# Side-chain changes in a minibinder against a regulator of ribonuclease activity B domain

Target, a regulator of ribonuclease activity B domain-containing protein from Micrococcaceae (possibly one domain of it): MTLETELGRLRRSLNDRAAMGEMLEAKREMEHFVSFTTLREATAACAHFERAGFSTDDSAGQDDEGRFPIRVYREQSMDAHSAEQSLRTVYDISGKHNGVYEDFGAVVVMPEGSRPPGFFSRLLGRETEDGENPWVQRSP

Starting minibinder, 68 residues: MSKLFKAIKKVRKEYKIDPSKETFIAITKNLAILSIPVENEEGEEVYRAVIIDISGDEPKVKEYLIPA

The two are predicted to dock like this:
Amino acid sequence: MTLETELGRLRRSLNDRAAMGEMLEAKREMEHFVSFTTLREATAACAHFERAGFSTDDSAGQDDEGRFPIRVYREQSMDAHSAEQSLRTVYDISGKHNGVYEDFGAVVVMPEGSRPPGFFSRLLGRETEDGENPWVQRSP
Amino acid sequence: MSKLFKAIKKVRKEYKIDPSKETFIAITKNLAILSIPVENEEGEEVYRAVIIDISGDEPKVKEYLIPA
């Protein structure tokens, strides 16, 4: 996928998170999922990600397609500037090592006692009827 | 991580999800939510939300149609 396609996916996610009342300024772990053709490229990329201020997780080893998936993450806010900068950096480093940017993720952080509105409120609210909502982290 | 990642890719293929149409992506250690706008049998726009849970031995995939 192109950088512009990935940024588009991120912006839509952030817009939805903001609309549901998420505290985008709160720190949480933002994760990026990338993959490489060879172990040598994955190893070099991990060192580069770490110099750029990210943590890496290569524990999956080689996947069924013969690729080397890496989870790249750090604690940060999810305001548009911070999240887009993070994605651009990981995308650029991945490309320098002939990797592919696959996906991103982060938990939803809501104010204490709040509920997401609209579509997400209905989905997330149903999950909380069991006493827990794994999608929502509360900021102190 | 590879297990959740494979499950997400499989779901996107199975549900023919166009990345340009996804409206929400939440990915945690063992859970993902993917959603797209779709049209129900009455012609109304609703969301198809696909929840992927890999915490057990087999990936669990649940699909919901959620009103706008």

The target site combined a strand surface, including F33 and E102 to G105, with helical stretches around R9 to M20 and F119 to E127. The binder faced it with a helix, loops and strands. All structures and binding effects here were computed, and none was measured.

Each design was made from the best so far, called the incumbent, and compared with it. Below, residues belong to the binder unless marked as the target's.

## Design 1: S2A + Y47I + I66V

S2, in the helix, grazed target A60. On the strands, Y47 had no steady partner and I66 rested against target F119.

The combination was predicted to be helpful and became the incumbent. I47 joined V66 against target F119, while A2 brushed target F33 and M1 gained contact with target E31, G105 and A106. Branched aliphatic side chains plausibly suited the exposed phenyl ring, but no change could be credited alone.

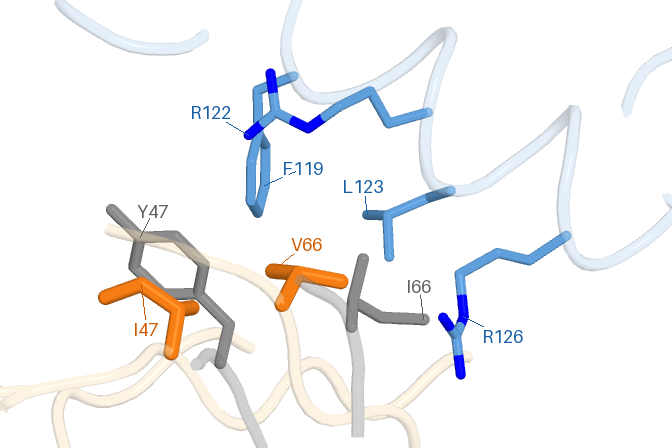
I66V and Y47I near target F119, R122, L123 and R126, with old side chains gray, new ones orange and target residues blue. Each close-up shows one of several predicted models, with close polar atoms joined by dashes; a bond that most other predictions lack is treated as absent in the text.

## Design 2: P19Q

P19, in the loop after the helix, lay against target M1.

Glutamine was predicted to be highly advantageous, and this design took over as incumbent. Q19 kept that contact, leaned on target R9 and hydrogen-bonded to it through the backbone. Its side chain also bonded to the backbone of target E102. The gain probably came from a flexible, polar residue making bonds that proline's ring could not.

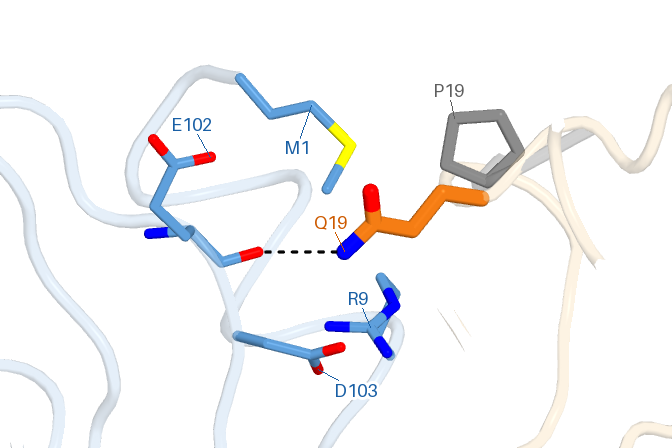
P19Q with target M1, R9, E102 and D103.

## Design 3: F5W + E22W + A49G

F5, in the helix, sat against target F33 and D103. Loop residue E22 formed a salt bridge with target R9 and a backbone hydrogen bond to target R12. A49, on a strand, touched target L123.

Together these changes were predicted to be very harmful. W5 added a hydrogen bond to target D103, but W22 only skimmed the arginines and G49 lost its contact. Losing the charge pair and the methyl group may have outweighed anything the larger ring offered.

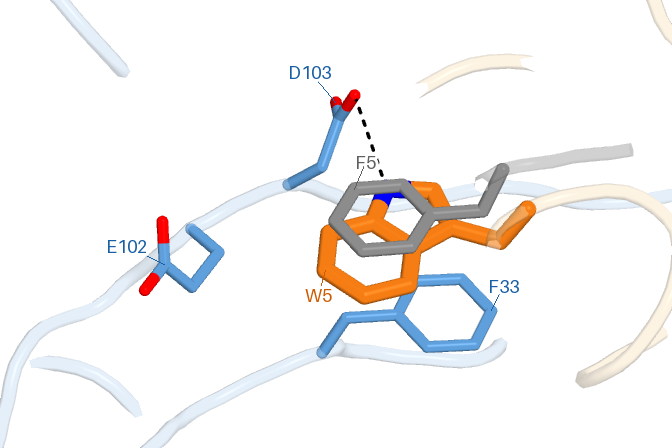
F5W with target F33, E102 and D103.

## Design 4: M1D + R12K + T28E

M1 lay across target E31 and G105 to V107, with a backbone hydrogen bond to the glutamate. R12, in the helix, paired with target D103, and strand residue T28 touched target P134.

The set was predicted to be severely damaging. K12 preserved the salt bridge, whereas D1 and E28 made only glancing contact. Carboxylates were probably poor replacements on these largely nonpolar patches, especially beside target E31.

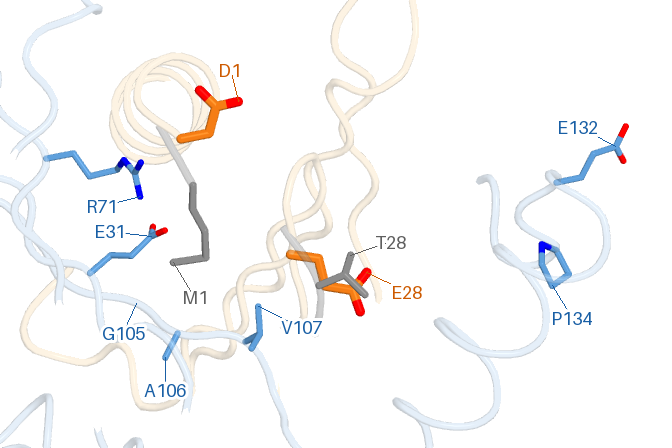
M1D and T28E with target E31, G105 to V107 and P134.

## Design 5: F24Y + I25A + Y64N

On the first strand, F24 made a backbone hydrogen bond to target S13, and I25 nestled against target R17 and M20. Y64, on the last strand, lightly touched target L123 and R126.

The prediction was strongly harmful. Y24 kept its bond and reached target F104 and G105, and N64 bonded to the backbone of target L123. A25, however, lost contact, suggesting that the new interactions could not replace isoleucine's bulk against the helix.

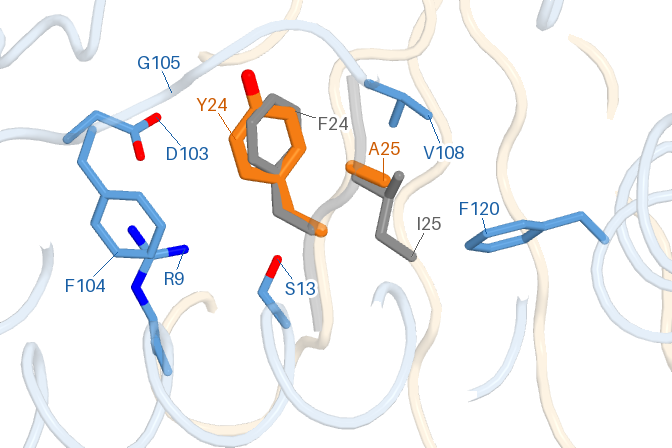
F24Y and I25A with target S13, F104, G105 and F120.

## Design 6: E22Q

E22 paired with target R9 and bonded to target R12 through its backbone, but also lay near the like charge of target D103.

This small substitution was predicted to be highly damaging. Q22 merely brushed target R9, and both the salt bridge and the backbone bond disappeared. Because glutamine has nearly the shape of glutamate, the negative charge was probably what secured the loop.

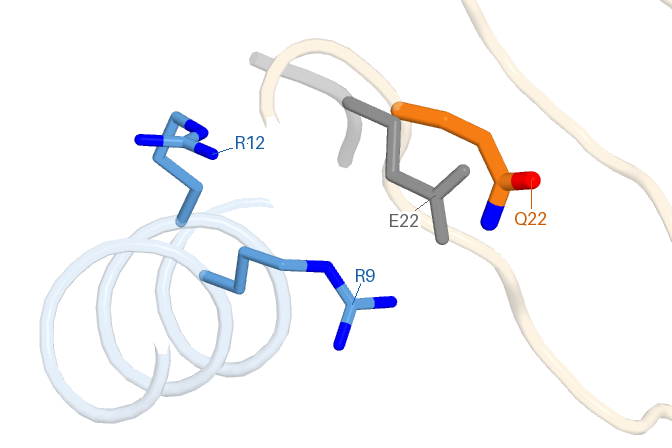
E22Q with target R9 and R12.

## Design 7: R12A

Binder R12 formed a salt bridge with target D103 while sitting close to the positive target R9.

Removing the side chain was predicted to be very harmful. A12 had no steady partner, and Q19 lost its packing against target M1 and R9. The salt bridge apparently outweighed the nearby repulsion and may also have helped position the loop.

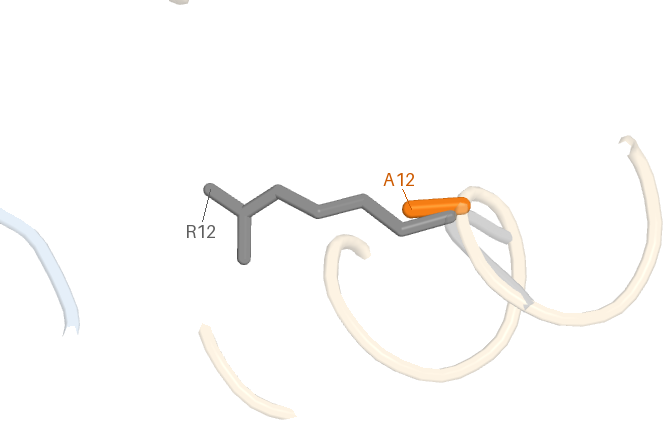
R12A, with the old binder laid onto the new pose and no target residue close enough to draw.

## Design 8: Q19E + A26P + I51V

Q19 bonded to the backbone of target E102. A26 shared a backbone hydrogen bond with target V108, and I51, on the third strand, touched target L123.

These changes were predicted to be markedly damaging. E19 lost the bond to target E102, P26 lost the one to target V108, and V51 met target E127 instead. Neither a carboxylate nor a proline backbone has an NH to donate, which could explain both lost bonds.

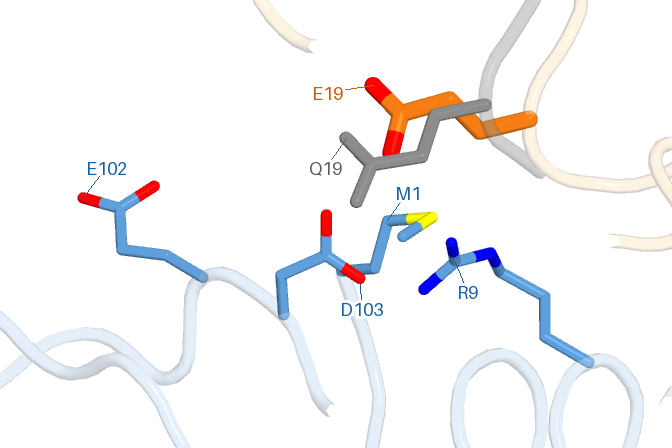
Q19E with target M1, R9, E102 and D103.

## Design 9: F5A + E22I + Y64R

F5 covered target F33 and D103, E22 paired with target R9, and Y64 skimmed target L123 and R126.

The combination was predicted to be severely harmful, and the binder could not be placed reliably, so its new contacts were unknown. Design 6 suggested that losing the charge at position 22 could have been enough.

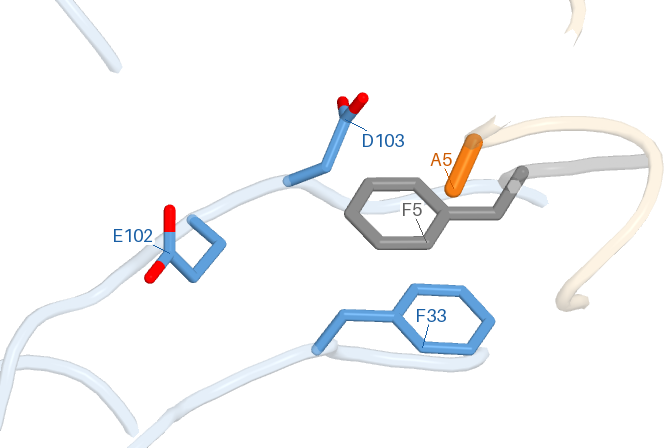
F5A with target F33, E102 and D103, the variant laid onto the earlier design's pose.

## Design 10: I27G + D53S + Y64F

On the strands, I27 rested against target P134, D53 had no lasting contact, and Y64 just reached target L123 and R126.

A highly damaging effect was predicted. F64 settled against target L123 and S53 remained free, but G27 only grazed target A106 to V108. M1 also lost its hold on target G105 and A106. Glycine may have loosened the strand as well as removing a nonpolar side chain.

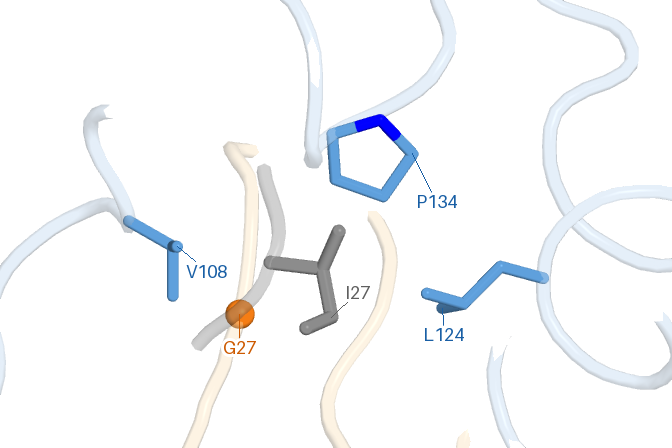
I27G with target V108, L124 and P134.

## Design 11: Q19N + L31A + Y64R

Q19 spanned target M1, R9 and E102. L31, on the second strand, touched target P134, and Y64 sat loosely by target L123 and R126.

This design was predicted to be very harmful. A31 met target W135, and R64 contacted target L123 and the backbone of target R122. N19 kept the backbone bond to target R9 but no longer bonded to target E102. Its amide may have been one methylene too short.

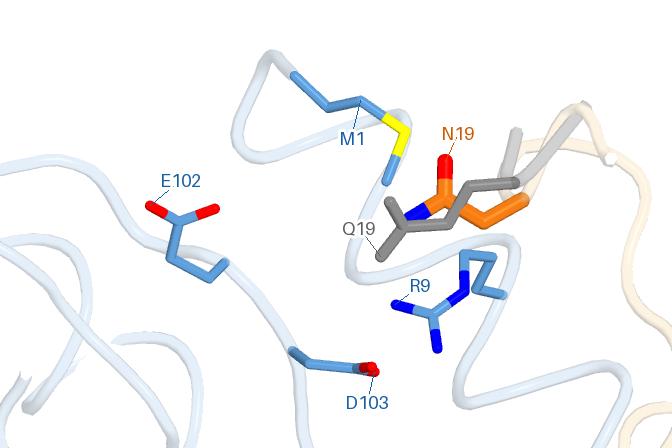
Q19N with target M1, R9, E102 and D103.

## Design 12: A2G + F5A + L31V

A2 brushed target F33, F5 lay against target F33 and D103, and L31 touched target P134.

Shrinking all three was predicted to be strongly damaging, and the binder shifted on the target. A5 lost contact, G2 grazed target A60 and V31 met target W135. M1 moved from target E31 and G105 toward target F33 and R71, perhaps into space the phenyl ring had vacated.

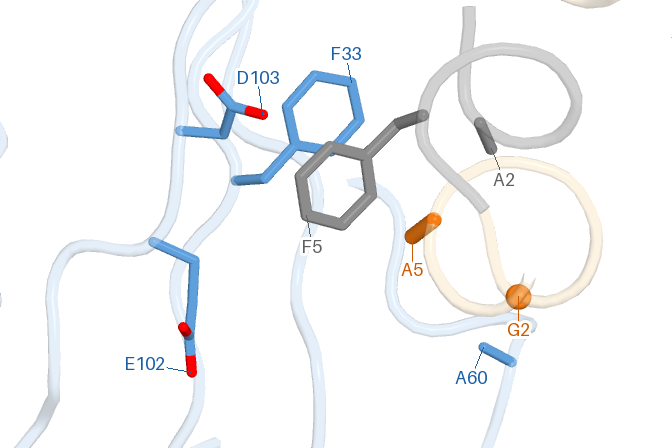
F5A and A2G with target F33, A60, E102 and D103.

## Design 13: F5L + A26V + I27V

F5 contacted target F33 and D103, A26 bonded to the backbone of target V108, and I27 touched target P134.

Though conservative, the changes were predicted to be very harmful. V26 kept its bond and added target V107, and V27 met target W135. L5 retained only target F33, while M1 lost its bond to target E31. Leucine may have filled the site less well than a flat ring, but the contacts gave no clear explanation for so large a drop.

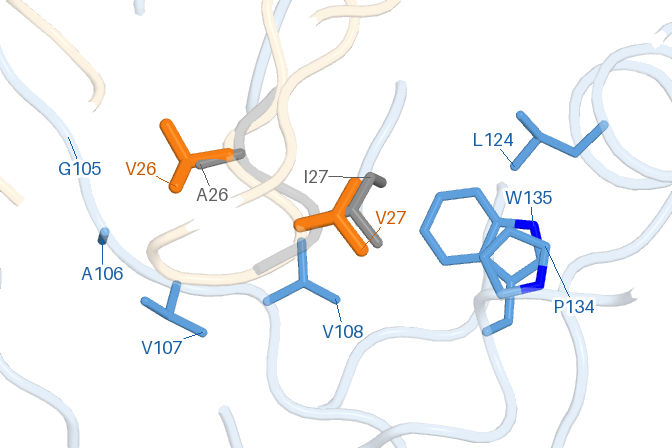
I27V and A26V with target G105 to V108, P134 and W135.

## Design 14: D53S

D53, on the third strand, had no steady target partner.

Serine was predicted to be harmless, leaving the design about level with the incumbent, which was retained. S53 made no contact either. The loss in design 10 therefore probably arose from its other changes.

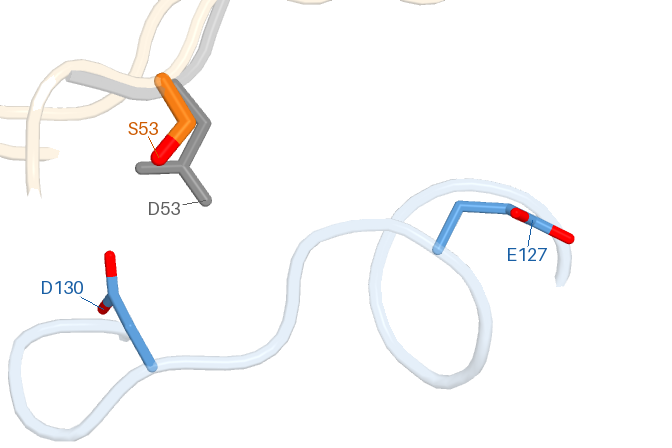
D53S with target E127 and D130.

## Design 15: Q19I + S20Q + Y64Q

Q19 bonded to target R9 and E102, loop residue S20 made a backbone hydrogen bond to target R12, and Y64 skimmed target L123 and R126.

The set was predicted to be highly damaging. Q20 kept its bond and Q64 lay against target L123. I19 still touched target M1 and R9 but made no hydrogen bonds, suggesting that packing alone was insufficient there.

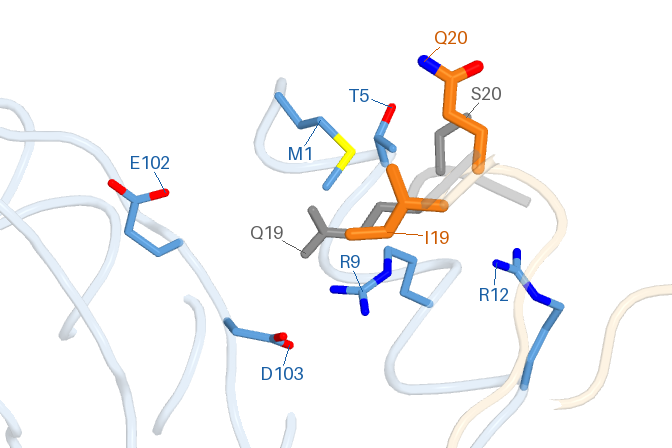
Q19I and S20Q with target M1, R9, R12 and E102.

## Design 16: I8A + E22D + T23V

I8, in the helix, had no steady target contact. E22 paired with target R9 near target D103, and T23, on the first strand, touched target R12 and D16.

The combination was predicted to be advantageous and became the new incumbent. D22 kept the salt bridge and the backbone bond to target R12 without crowding target D103. V23 lay against target R12 and S13, and A8 remained free. A shorter acid may have kept the attraction while easing repulsion, though it was not tested alone.

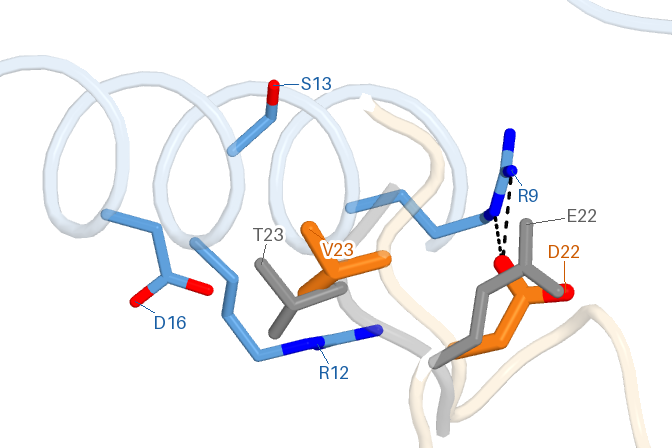
T23V and E22D with target R9, R12, S13 and D16.

## Design 17: K13I + I51V + Y64K

In the new incumbent, helix residue K13 grazed target E65 and I51 grazed target L123. Y64 now lay against target R126 and E127, hydrogen-bonding to the latter.

These changes were predicted to be severely harmful, and no dependable binding arrangement emerged. Replacing the tyrosine with a positive charge beside target R126 might have contributed, but there were no new contacts to check this against.

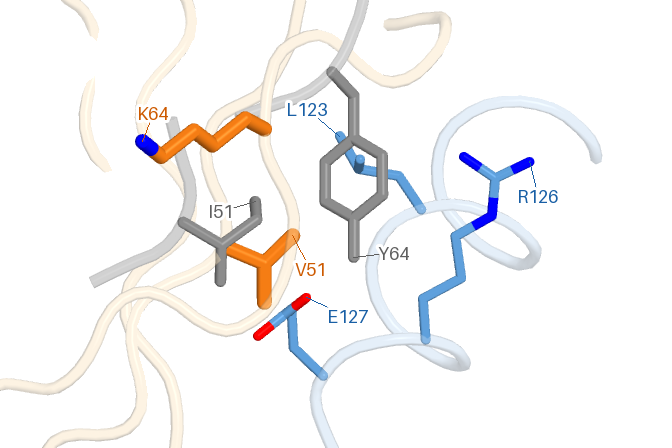
Y64K and I51V with target L123, R126 and E127, the variant laid onto the earlier design's pose.

## Design 18: I25Y + I27V + I51L

I25 rested against target R17 and I27 against target V108, while I51 just reached target L123.

The outcome was predicted to be very damaging. Y25 bonded to target D16 and spread over target R17, M20 and F120. V27 met target W135 and L51 met target E127, but D22 lost its backbone bond to target R12. The bulky tyrosine may have displaced the neighbouring loop despite its own added contacts.

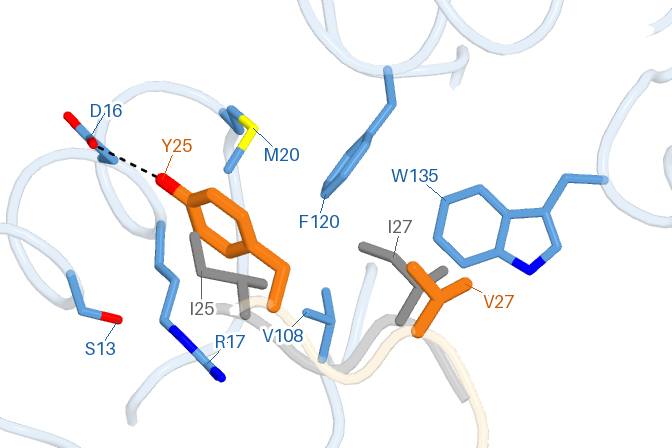
I25Y and I27V with target D16, R17, M20, F120 and W135.

## Design 19: I27V

I27 lay against target V108.

Valine alone was predicted to be tolerated, with no clear gain or loss, and the incumbent stayed. V27 found nonpolar partners in target L124 and P134, perhaps offsetting the contact that M1 and A26 lost with target V107. The losses in designs 13 and 18 thus probably depended on the accompanying changes.

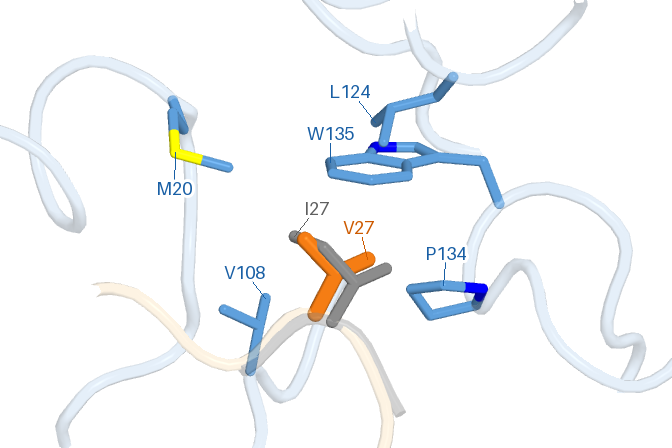
I27V with target M20, V108, L124, P134 and W135.

## The final design

Design 16 was the best overall, carrying S2A + I8A + P19Q + E22D + T23V + Y47I + I66V. It was predicted to be far better than the start, with a confidently modelled interface.

Final sequence: MAKLFKAAKKVRKEYKIDQSKDVFIAITKNLAILSIPVENEEGEEVIRAVIIDISGDEPKVKEYLVPA

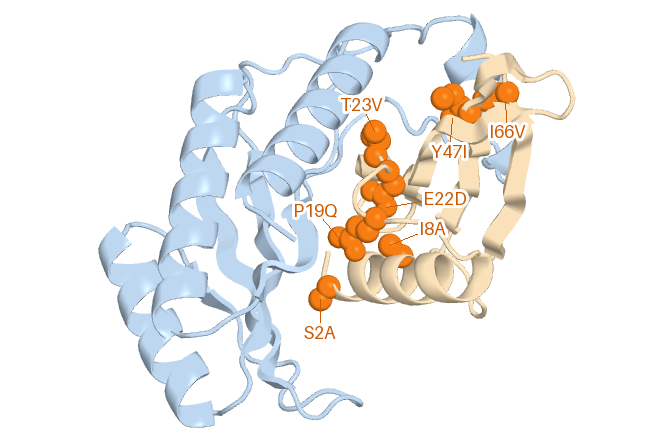
The final complex, with the target pale blue, the binder pale orange and side chains that differ from the start as orange spheres.

## What this target wants from a binder

The predictions favored a precise polar network around target R9, E102 and D103, and single changes gave the firmest evidence for it. Position 22 needed an acid to pair with target R9, with aspartate in the best design. Position 12 needed a side chain able to pair with target D103, with arginine the supported choice. Glutamine at 19 reached the backbone of target E102, a bond that proline, glutamate, asparagine and isoleucine did not make.

Around this network, the predictions favored nonpolar packing, although that evidence came mostly from combined changes. M1 covered target G105 to V107, F5 met target F33, and I25 lay against target R17. Position 26 supplied a backbone bond to target V108, and position 27 accepted isoleucine or valine. I33 and A49 touched target L123, with Y64 beside target R126 and E127.

The changes to avoid were neutralizing position 22 or truncating position 12 and, less certainly, placing acids on nonpolar patches, putting proline or glycine in the first strand, or resizing F5 and I25. Added contacts did not reliably improve predicted binding, particularly when the polar network was disturbed.